Client: The target is a VRR-NUC domain-containing protein from Enterococcus, possibly just one domain of it: MILEKDVESYFKKQIEKKGAWCPKWESPGTRGVPDRLVFLPEGRITVVEMKRPKGGVVSKSQKKIAEKLRDLGHSVWHCYSKEEADWLINTFEEMGWLQ

The starting binder is a nanobody, numbered sequentially along its chain: QVQLVESGGGLVQAGGSLRLSCAASGFTGSIYGDHWYRQAPGKEREWVAAILDKGGNIHYADSVKGRFTISRDNAKNTVYLQMNSLKPEDTAVYYCNVDIKSDDGTFTRYWGQGTQVTVSS

Computed backbone of the complex, before any changes:
Amino acid sequence: MILEKDVESYFKKQIEKKGAWCPKWESPGTRGVPDRLVFLPEGRITVVEMKRPKGGVVSKSQKKIAEKLRDLGHSVWHCYSKEEADWLINTFEEMGWLQ
Amino acid sequence: QVQLVESGGGLVQAGGSLRLSCAASGFTGSIYGDHWYRQAPGKEREWVAAILDKGGNIHYADSVKGRFTISRDNAKNTVYLQMNSLKPEDTAVYYCNVDIKSDDGTFTRYWGQGTQVTVSS
């Protein structure tokens, strides 16, 4: 069984190899923030919510935070597996967010 | 087998509009991302727009922001690119690209054949 932390560790490792910085986002006064901030070249920032491959569910508080971020013009990404992590990183490369 | 059917290209005068469509069929699993790319004569193919996470994430290249709108009809598995205020610099072959996650978790990217957009001054 692949755990959420296994997917999260993989994503962080792979994207940091590409020149990003991927610290955990902790916000003690706010429930439902995405798991990871992703600092990308050229001053770009995005966020990624990690979910386990089976039974991963976006909670009500996570949906509210995601909506707030999107209303401010920020993308919120979801990642359910190592395969999705690879796809996200490739997508960021295709979009010119990574070099 | 997966099929992507692109349509909506053509010749238009500067300042005009076109709407591109890309309908996907012949697959199992889920579409996780739709992109539009374009390639002008003598240039490398460049990314134009994306609609990801089944419609939850939308992004544009700086050169088209405010003029192009990407959207998706999930029931028809069709992505659209509404192109307004077209400029001669938008002249290119436009390609759709679809990322499909199969039931075994494998992602595969599929490309359309391309549709020509020509913007005359």
């Amino acid at each position: 069984m692949i755990l959420e932390k296994d997917v999260e560790s993989y994503f962080k490792k792979q994207i940091e190899k590409k020149g990003a910085w991927c610290p955990k986002w902790e916000s003690p006064g706010t429930r439902g923030v995405p798991d990871r901030l992703v600092f990308l070249p050229e001053g770009r920032i995005t966020v990624v919510e990690m979910k386990r491959p089976k039974g991963g569910v976006v909670s009500k508080s996570q949906k509210k935070i995601a909506e707030k971020l999107r209303d401010l013009g920020h993308s919120v990404w979801h990642c359910y597996s190592k395969e999705e992590a690879d796809w996200l990183i490739n997508t960021f490369e295709e979009m010119g967010w990574l070099q | 087998q997966v099929q992507l059917v692109e349509s909506g290209g053509g010749l238009v005068q500067a300042g005009g509009s076109l709407r591109l469509s890309c309908a996907a069929s012949g697959f199992t699993g889920s579409i996780y991302g739709d992109h539009w790319y374009r390639q002008a004569p003598g240039k490398e193919r460049e990314w134009v727009a994306a609609i990801l996470d089944k419609g939850g994430n939308i992004h544009y290249a700086d050169s088209v922001k405010g003029r192009f709108t990407i959207s998706r009809d999930n029931a028809k598995n069709t992505v659209y690119l509404q192109m307004n205020s077209l400029k001669p610099e938008d002249t290119a072959v436009y390609y759709c690209n679809v990322d499909i996650k199969s039931d075994d978790g494998t992602f595969t990217r599929y490309w359309g054949q391309g549709t020509q957009v020509t913007v005359s001054s």

Where does it sit?

Consultant: All structures and binding outcomes here are computed, not measured. The site spans a helical face of the target, including E83, E84, W87, E94 and M95, and the neighbouring S75, V76, W77 and W97. The binder's CDR2 lies against W77, CDR1 and CDR3 meet W87, and framework residues Y37 and W47 reach E94 and M95.

Client: Does L52M, in CDR2, make a tighter or a looser binder?

Consultant: Looser, by prediction. The binder's L52 rests against target W77, W87 and M95, whereas the methionine variant has no reliable pose. A flexible, unbranched chain may suit that hydrophobic patch less well, but there are no new contacts to confirm it. Leucine stays.

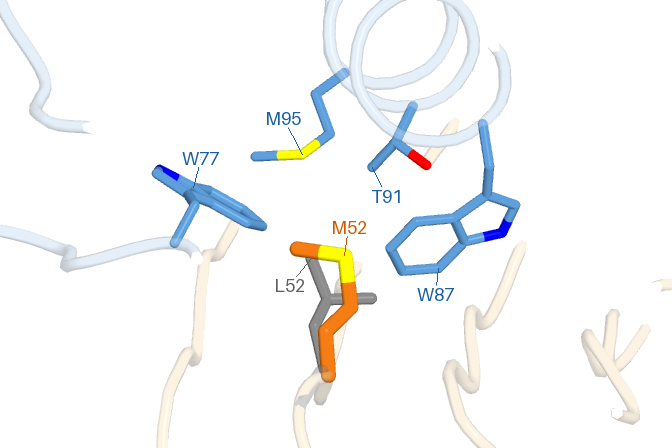
L52M laid onto the earlier pose, with the old side chain gray, the new one orange, and target W77, W87, T91 and M95 blue. In every panel, a dashed line is a polar contact in that particular model; the text goes by what most predictions agree on, which may be fewer bonds.

Client: Is S30T, in CDR1, likely to gain or lose affinity?

Consultant: Likely to gain. Neither serine nor threonine keeps a steady hold on the target, so the contacts don't explain it. T30 joins the best design so far.

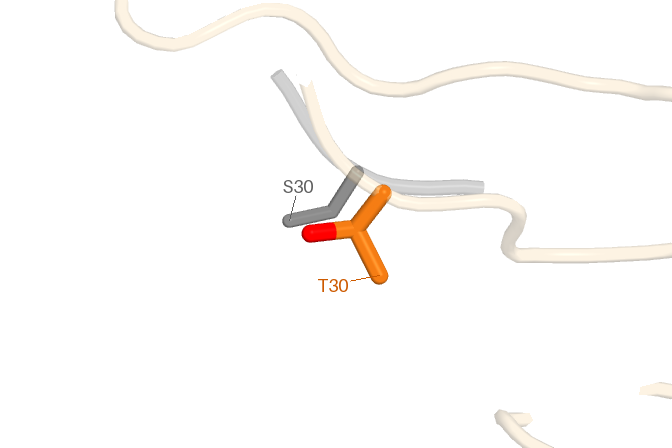
S30T, with no target residue near enough to draw.

Client: Is the L52G variant worse at binding than the best design so far?

Consultant: Yes, it is predicted to be far worse. The binder's leucine lies against target W77 and W87, while glycine only grazes W87 and the nanobody docks differently. Removing the side chain probably takes away a hydrophobic support for the pose. L52 remains.

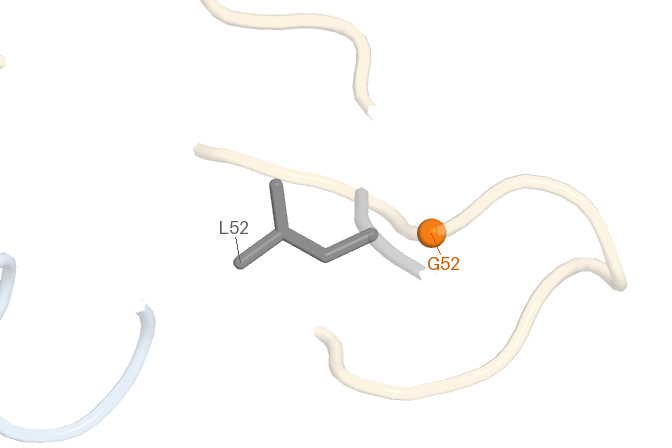
L52G, with the old binder laid onto the new pose and no target residue close enough to show.

Client: Which way does affinity move with D99E, in CDR3?

Consultant: Sharply downward, as modelled. The binder's D99 sits against target W87 and hydrogen-bonds to it, presumably through the indole NH. With glutamate, no convincing pose emerges. The charge is the same, so the extra methylene may be what spoils the fit. We keep D99.

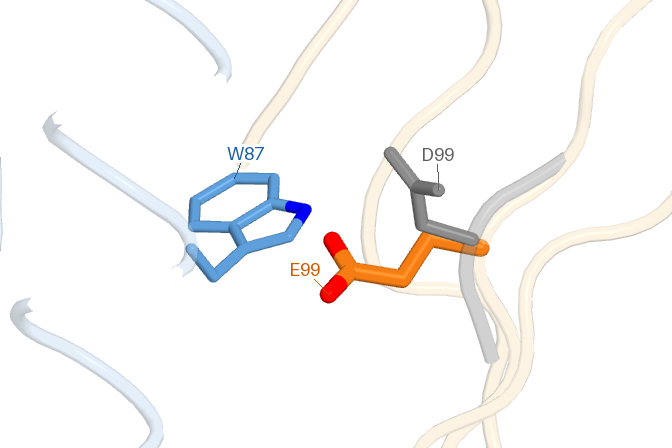
D99E laid onto the earlier pose, beside target W87.

Client: Is F107M, also in CDR3, likely to make the binder stickier?

Consultant: No, likely much less sticky. The binder's phenylalanine covers target E83, E84 and W87, and methionine keeps only the last two. A flat ring seems to fill this stretch of helix better than a thin chain. F107 stays.

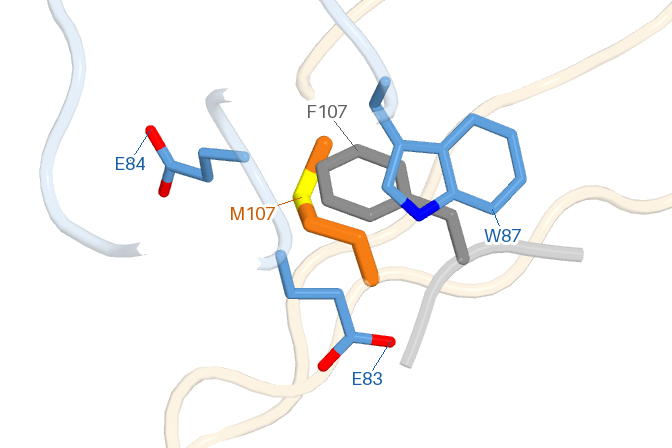
F107M with target E83, E84 and W87.

Client: Does G55L, in CDR2, retain, exceed or fall short of the binding of the best design so far?

Consultant: It exceeds it in the prediction. Glycine has no lasting contact, but leucine reaches target R70, W77 and H78, and the binder's D53 now settles against W77 and W87. The gain plausibly comes from burying more surface around W77. L55 is carried forward.

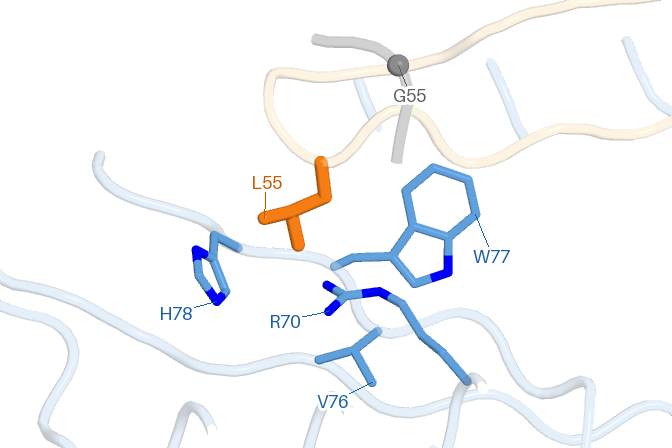
G55L, with the old binder laid onto the new pose, near target R70, V76, W77 and H78.

Client: With L55 in place, is F107M tighter or looser?

Consultant: Far looser, as computed. Of the three target residues under the ring, methionine now holds only W87, and the binder's N57 stops resting against target S75. The added CDR2 contacts apparently cannot make up for the ring, so F107 is kept.

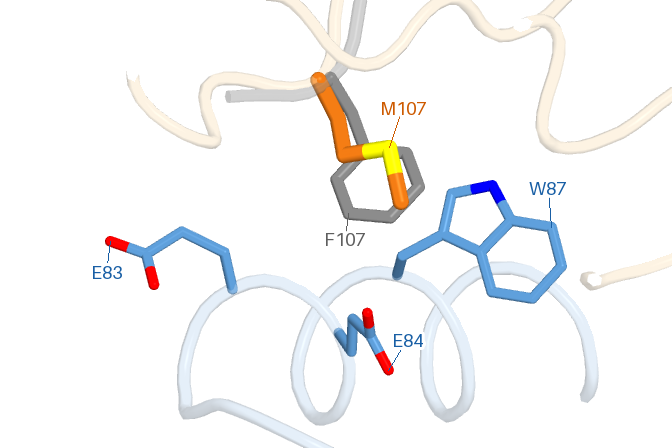
F107M in the L55 design, facing target E83, E84 and W87.

Client: Should D99L gain or lose affinity?

Consultant: It is expected to lose a great deal. Leucine cannot make aspartate's hydrogen bond to target W87, and it ends up against Y80 in a shifted pose. The binder's W47 picks up target E94, but its Y32 loses both E84 and W87. A short polar group seems to help hold the nanobody in register, and D99 remains.

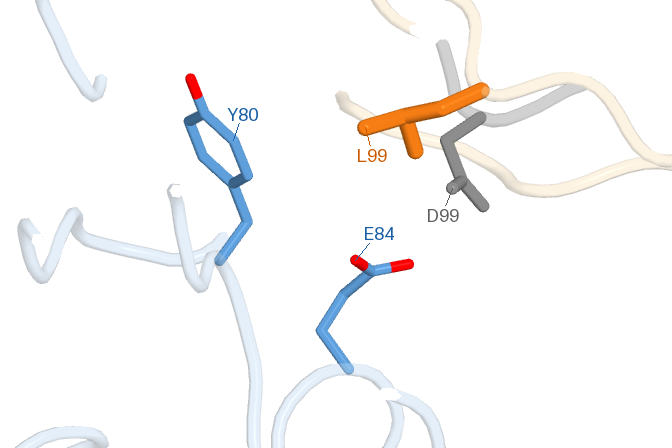
D99L, with the old binder laid onto the new pose, near target Y80 and E84.

Client: Is Y32W, in CDR1, worse than the best design so far?

Consultant: No, it is predicted to bind better. The binder's tyrosine touches target E84 and W87 and hydrogen-bonds to E84. Tryptophan gives up that bond but still lies against both. Its broader ring may be worth more than a hydrogen bond that competes with water. W32 is adopted.

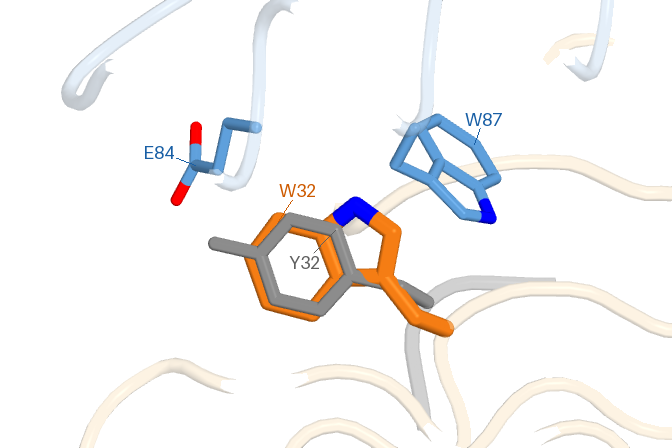
Y32W next to target E84 and W87.

Client: Where does affinity go with R109G, in CDR3?

Consultant: Nowhere much, by prediction. The binder's arginine leans on target E94 and forms a salt bridge with it, while glycine makes no steady contact. That pairing seems to add little overall, as is common for exposed salt bridges. The best design so far keeps R109.

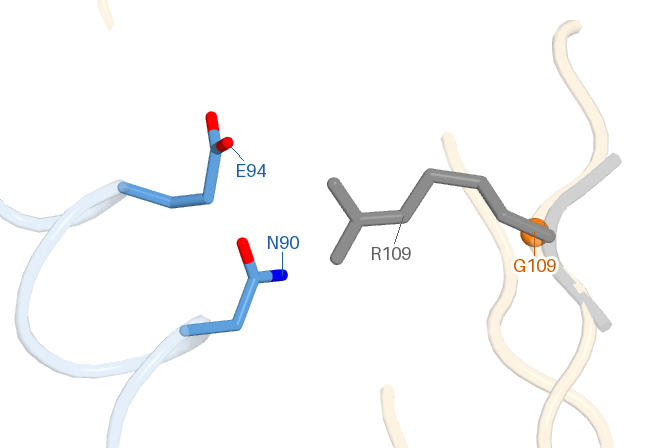
R109G with target N90 and E94.

Client: Now that the design has T30, W32 and L55, would L52M make it stickier?

Consultant: No, likely far less sticky. The binder's leucine now touches target W77, W87, T91 and M95. Methionine keeps only the tryptophans, and the neighbouring binder residue D53 loses W87. This suggests that leucine's branched shape matters as well as its hydrophobicity. L52 stays.

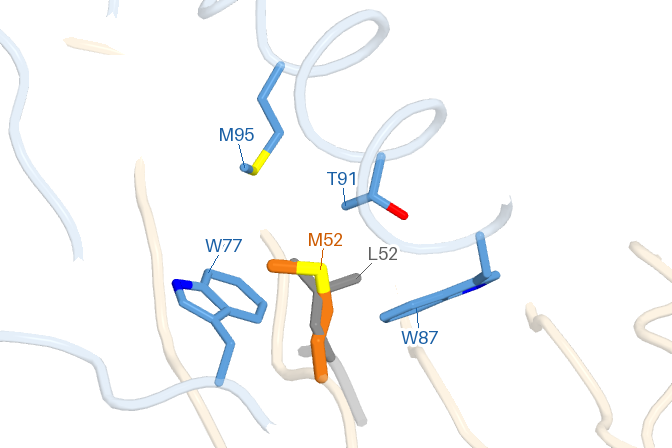
L52M among target W77, W87, T91 and M95.

Client: Does F107W retain, exceed or fall short of the current binding?

Consultant: It falls short in the model. Tryptophan keeps target W87 and reaches N90, but leaves E83 and E84, which phenylalanine covers. Being aromatic is apparently not enough, and the larger ring may have to sit differently. We keep phenylalanine.

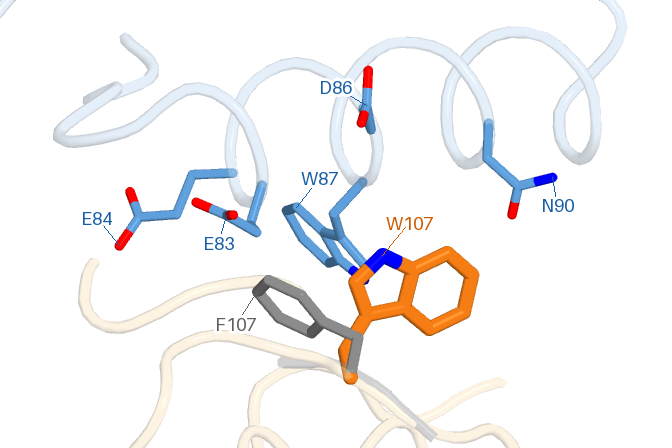
F107W alongside target E83, E84, D86, W87 and N90.

Client: Is D53Y, in CDR2, tighter or looser?

Consultant: Predicted to be looser. Like aspartate, tyrosine lies against target W77 and W87, and it adds a hydrogen bond to the H78 backbone. However, the binder's L55 loses H78 and its N57 no longer rests against S75. The bulky ring may displace its neighbours, costing more than the bond gains. D53 remains.

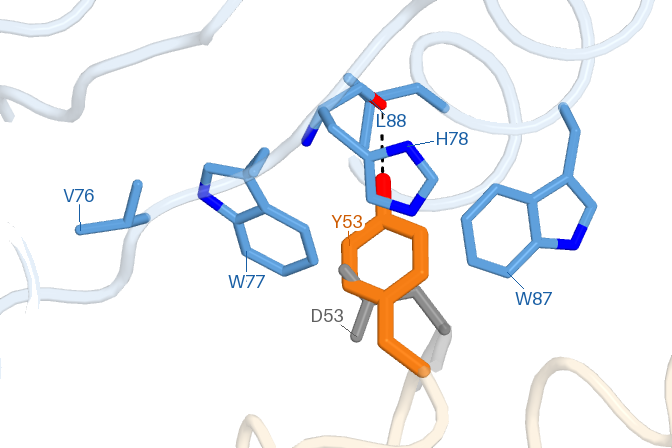
D53Y with target V76, W77, H78, W87 and L88.

Client: Is D99K likely to gain or lose affinity?

Consultant: Likely to lose heavily. Lysine puts a long, positive hydrogen-bond donor where the binder's short acceptor meets target W87, and no dependable pose results. Together with glutamate and leucine, this suggests that the position needs both aspartate's length and its chemistry. D99 stays.

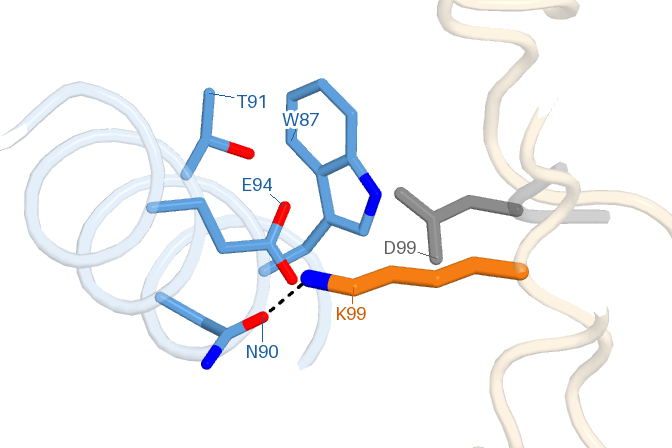
D99K near target W87, N90, T91 and E94.

Client: Does R109K bind worse than the best design so far?

Consultant: No, its computed binding is better. Lysine keeps the salt bridge to target E94 without arginine's additional packing, and the binder's W32 loses contact with E84. Those changes don't explain the gain, particularly as glycine here does about as well as arginine. K109 is carried forward.

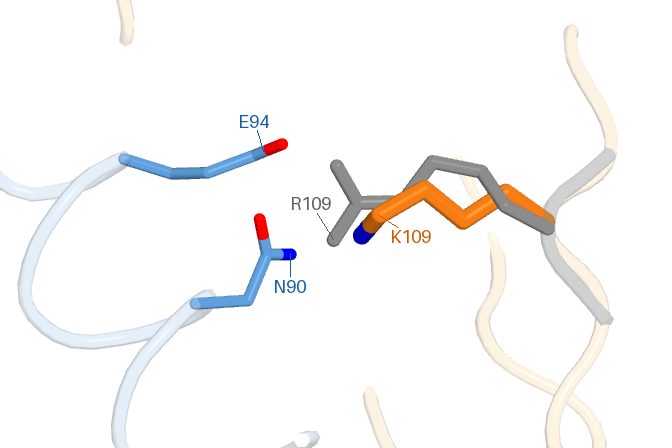
R109K beside target N90 and E94.

Client: Which way does D34R, in CDR1, move affinity?

Consultant: In the model it stays about where it is. Neither side chain engages the target consistently, which may be why reversing the charge matters so little. D34 is retained.

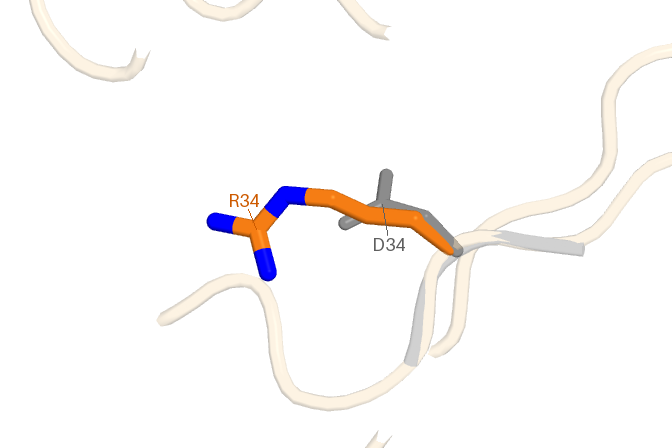
D34R, with no target residue within drawing range.

Client: Would F107L make the binder stickier?

Consultant: No, it is expected to be much less sticky. Leucine touches target W87 and makes a backbone hydrogen bond to E83, but lacks the ring's packing against E83 and E84. The binder's W32 regains E84, while its L52 loses M95 and its D53 loses W87. Like methionine, leucine seems unable to replace the ring's shape. F107 stays.

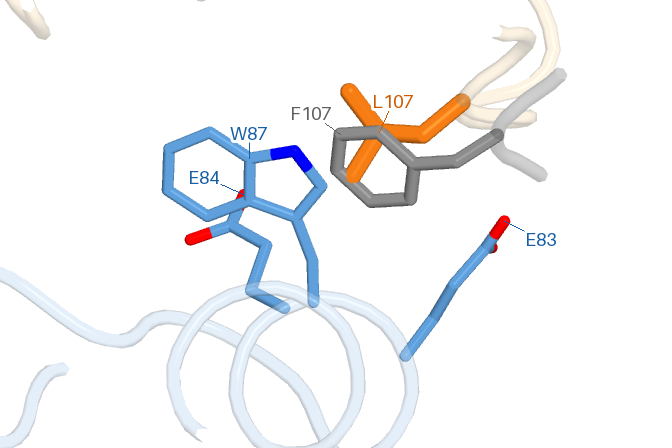
F107L against target E83, E84 and W87.

Client: Does D104R, in CDR3, retain, exceed or fall short of the best design so far?

Consultant: It roughly retains the predicted binding. Neither residue has a stable target contact, so the acidic residues of the site probably gain nothing from a positive charge here. D104 is kept.

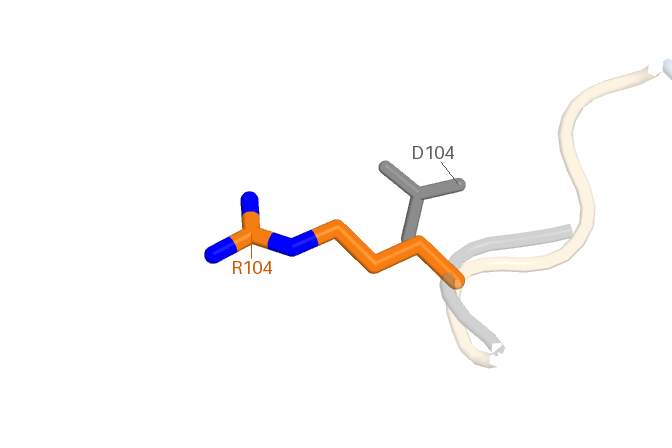
D104R, with no target residue close enough to appear.

Client: Which design is best overall?

Consultant: The one carrying S30T, Y32W, G55L and R109K. It is predicted to bind far better than the start, with a confidently modelled interface: QVQLVESGGGLVQAGGSLRLSCAASGFTGTIWGDHWYRQAPGKEREWVAAILDKLGNIHYADSVKGRFTISRDNAKNTVYLQMNSLKPEDTAVYYCNVDIKSDDGTFTKYWGQGTQVTVSS

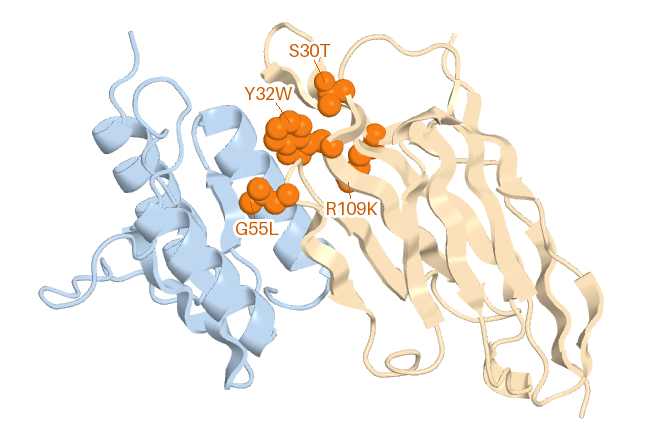
The final complex, with the target pale blue, the binder pale orange and the side chains that differ from the start as orange spheres.

Client: What does this target want from a binder?

Consultant: The predictions favor a close fit around the target's W77 and W87. On the binder, that means a branched leucine at 52 touching both, a short aspartate at 99 hydrogen-bonding to W87, and phenylalanine at 107 spanning E83, E84 and W87. Tryptophan at 32 and leucine at 55 extend the packing, while aspartate does better than tyrosine at 53.

Around this core, the binder's N57 and H59 hydrogen-bond to target S75, Y37 bonds to E94, W47 covers M95, and K101 pairs with E84, though no variant tests them. Lysine is favored at 109, even if a salt bridge there looks dispensable, and threonine at 30, for no visible reason.

The predictions argue against replacing binder residues 52, 99 or 107, even with similar side chains, and against adding bulk at 53. Reversing charges at 34 or 104, which lack steady target contacts, brings no expected benefit.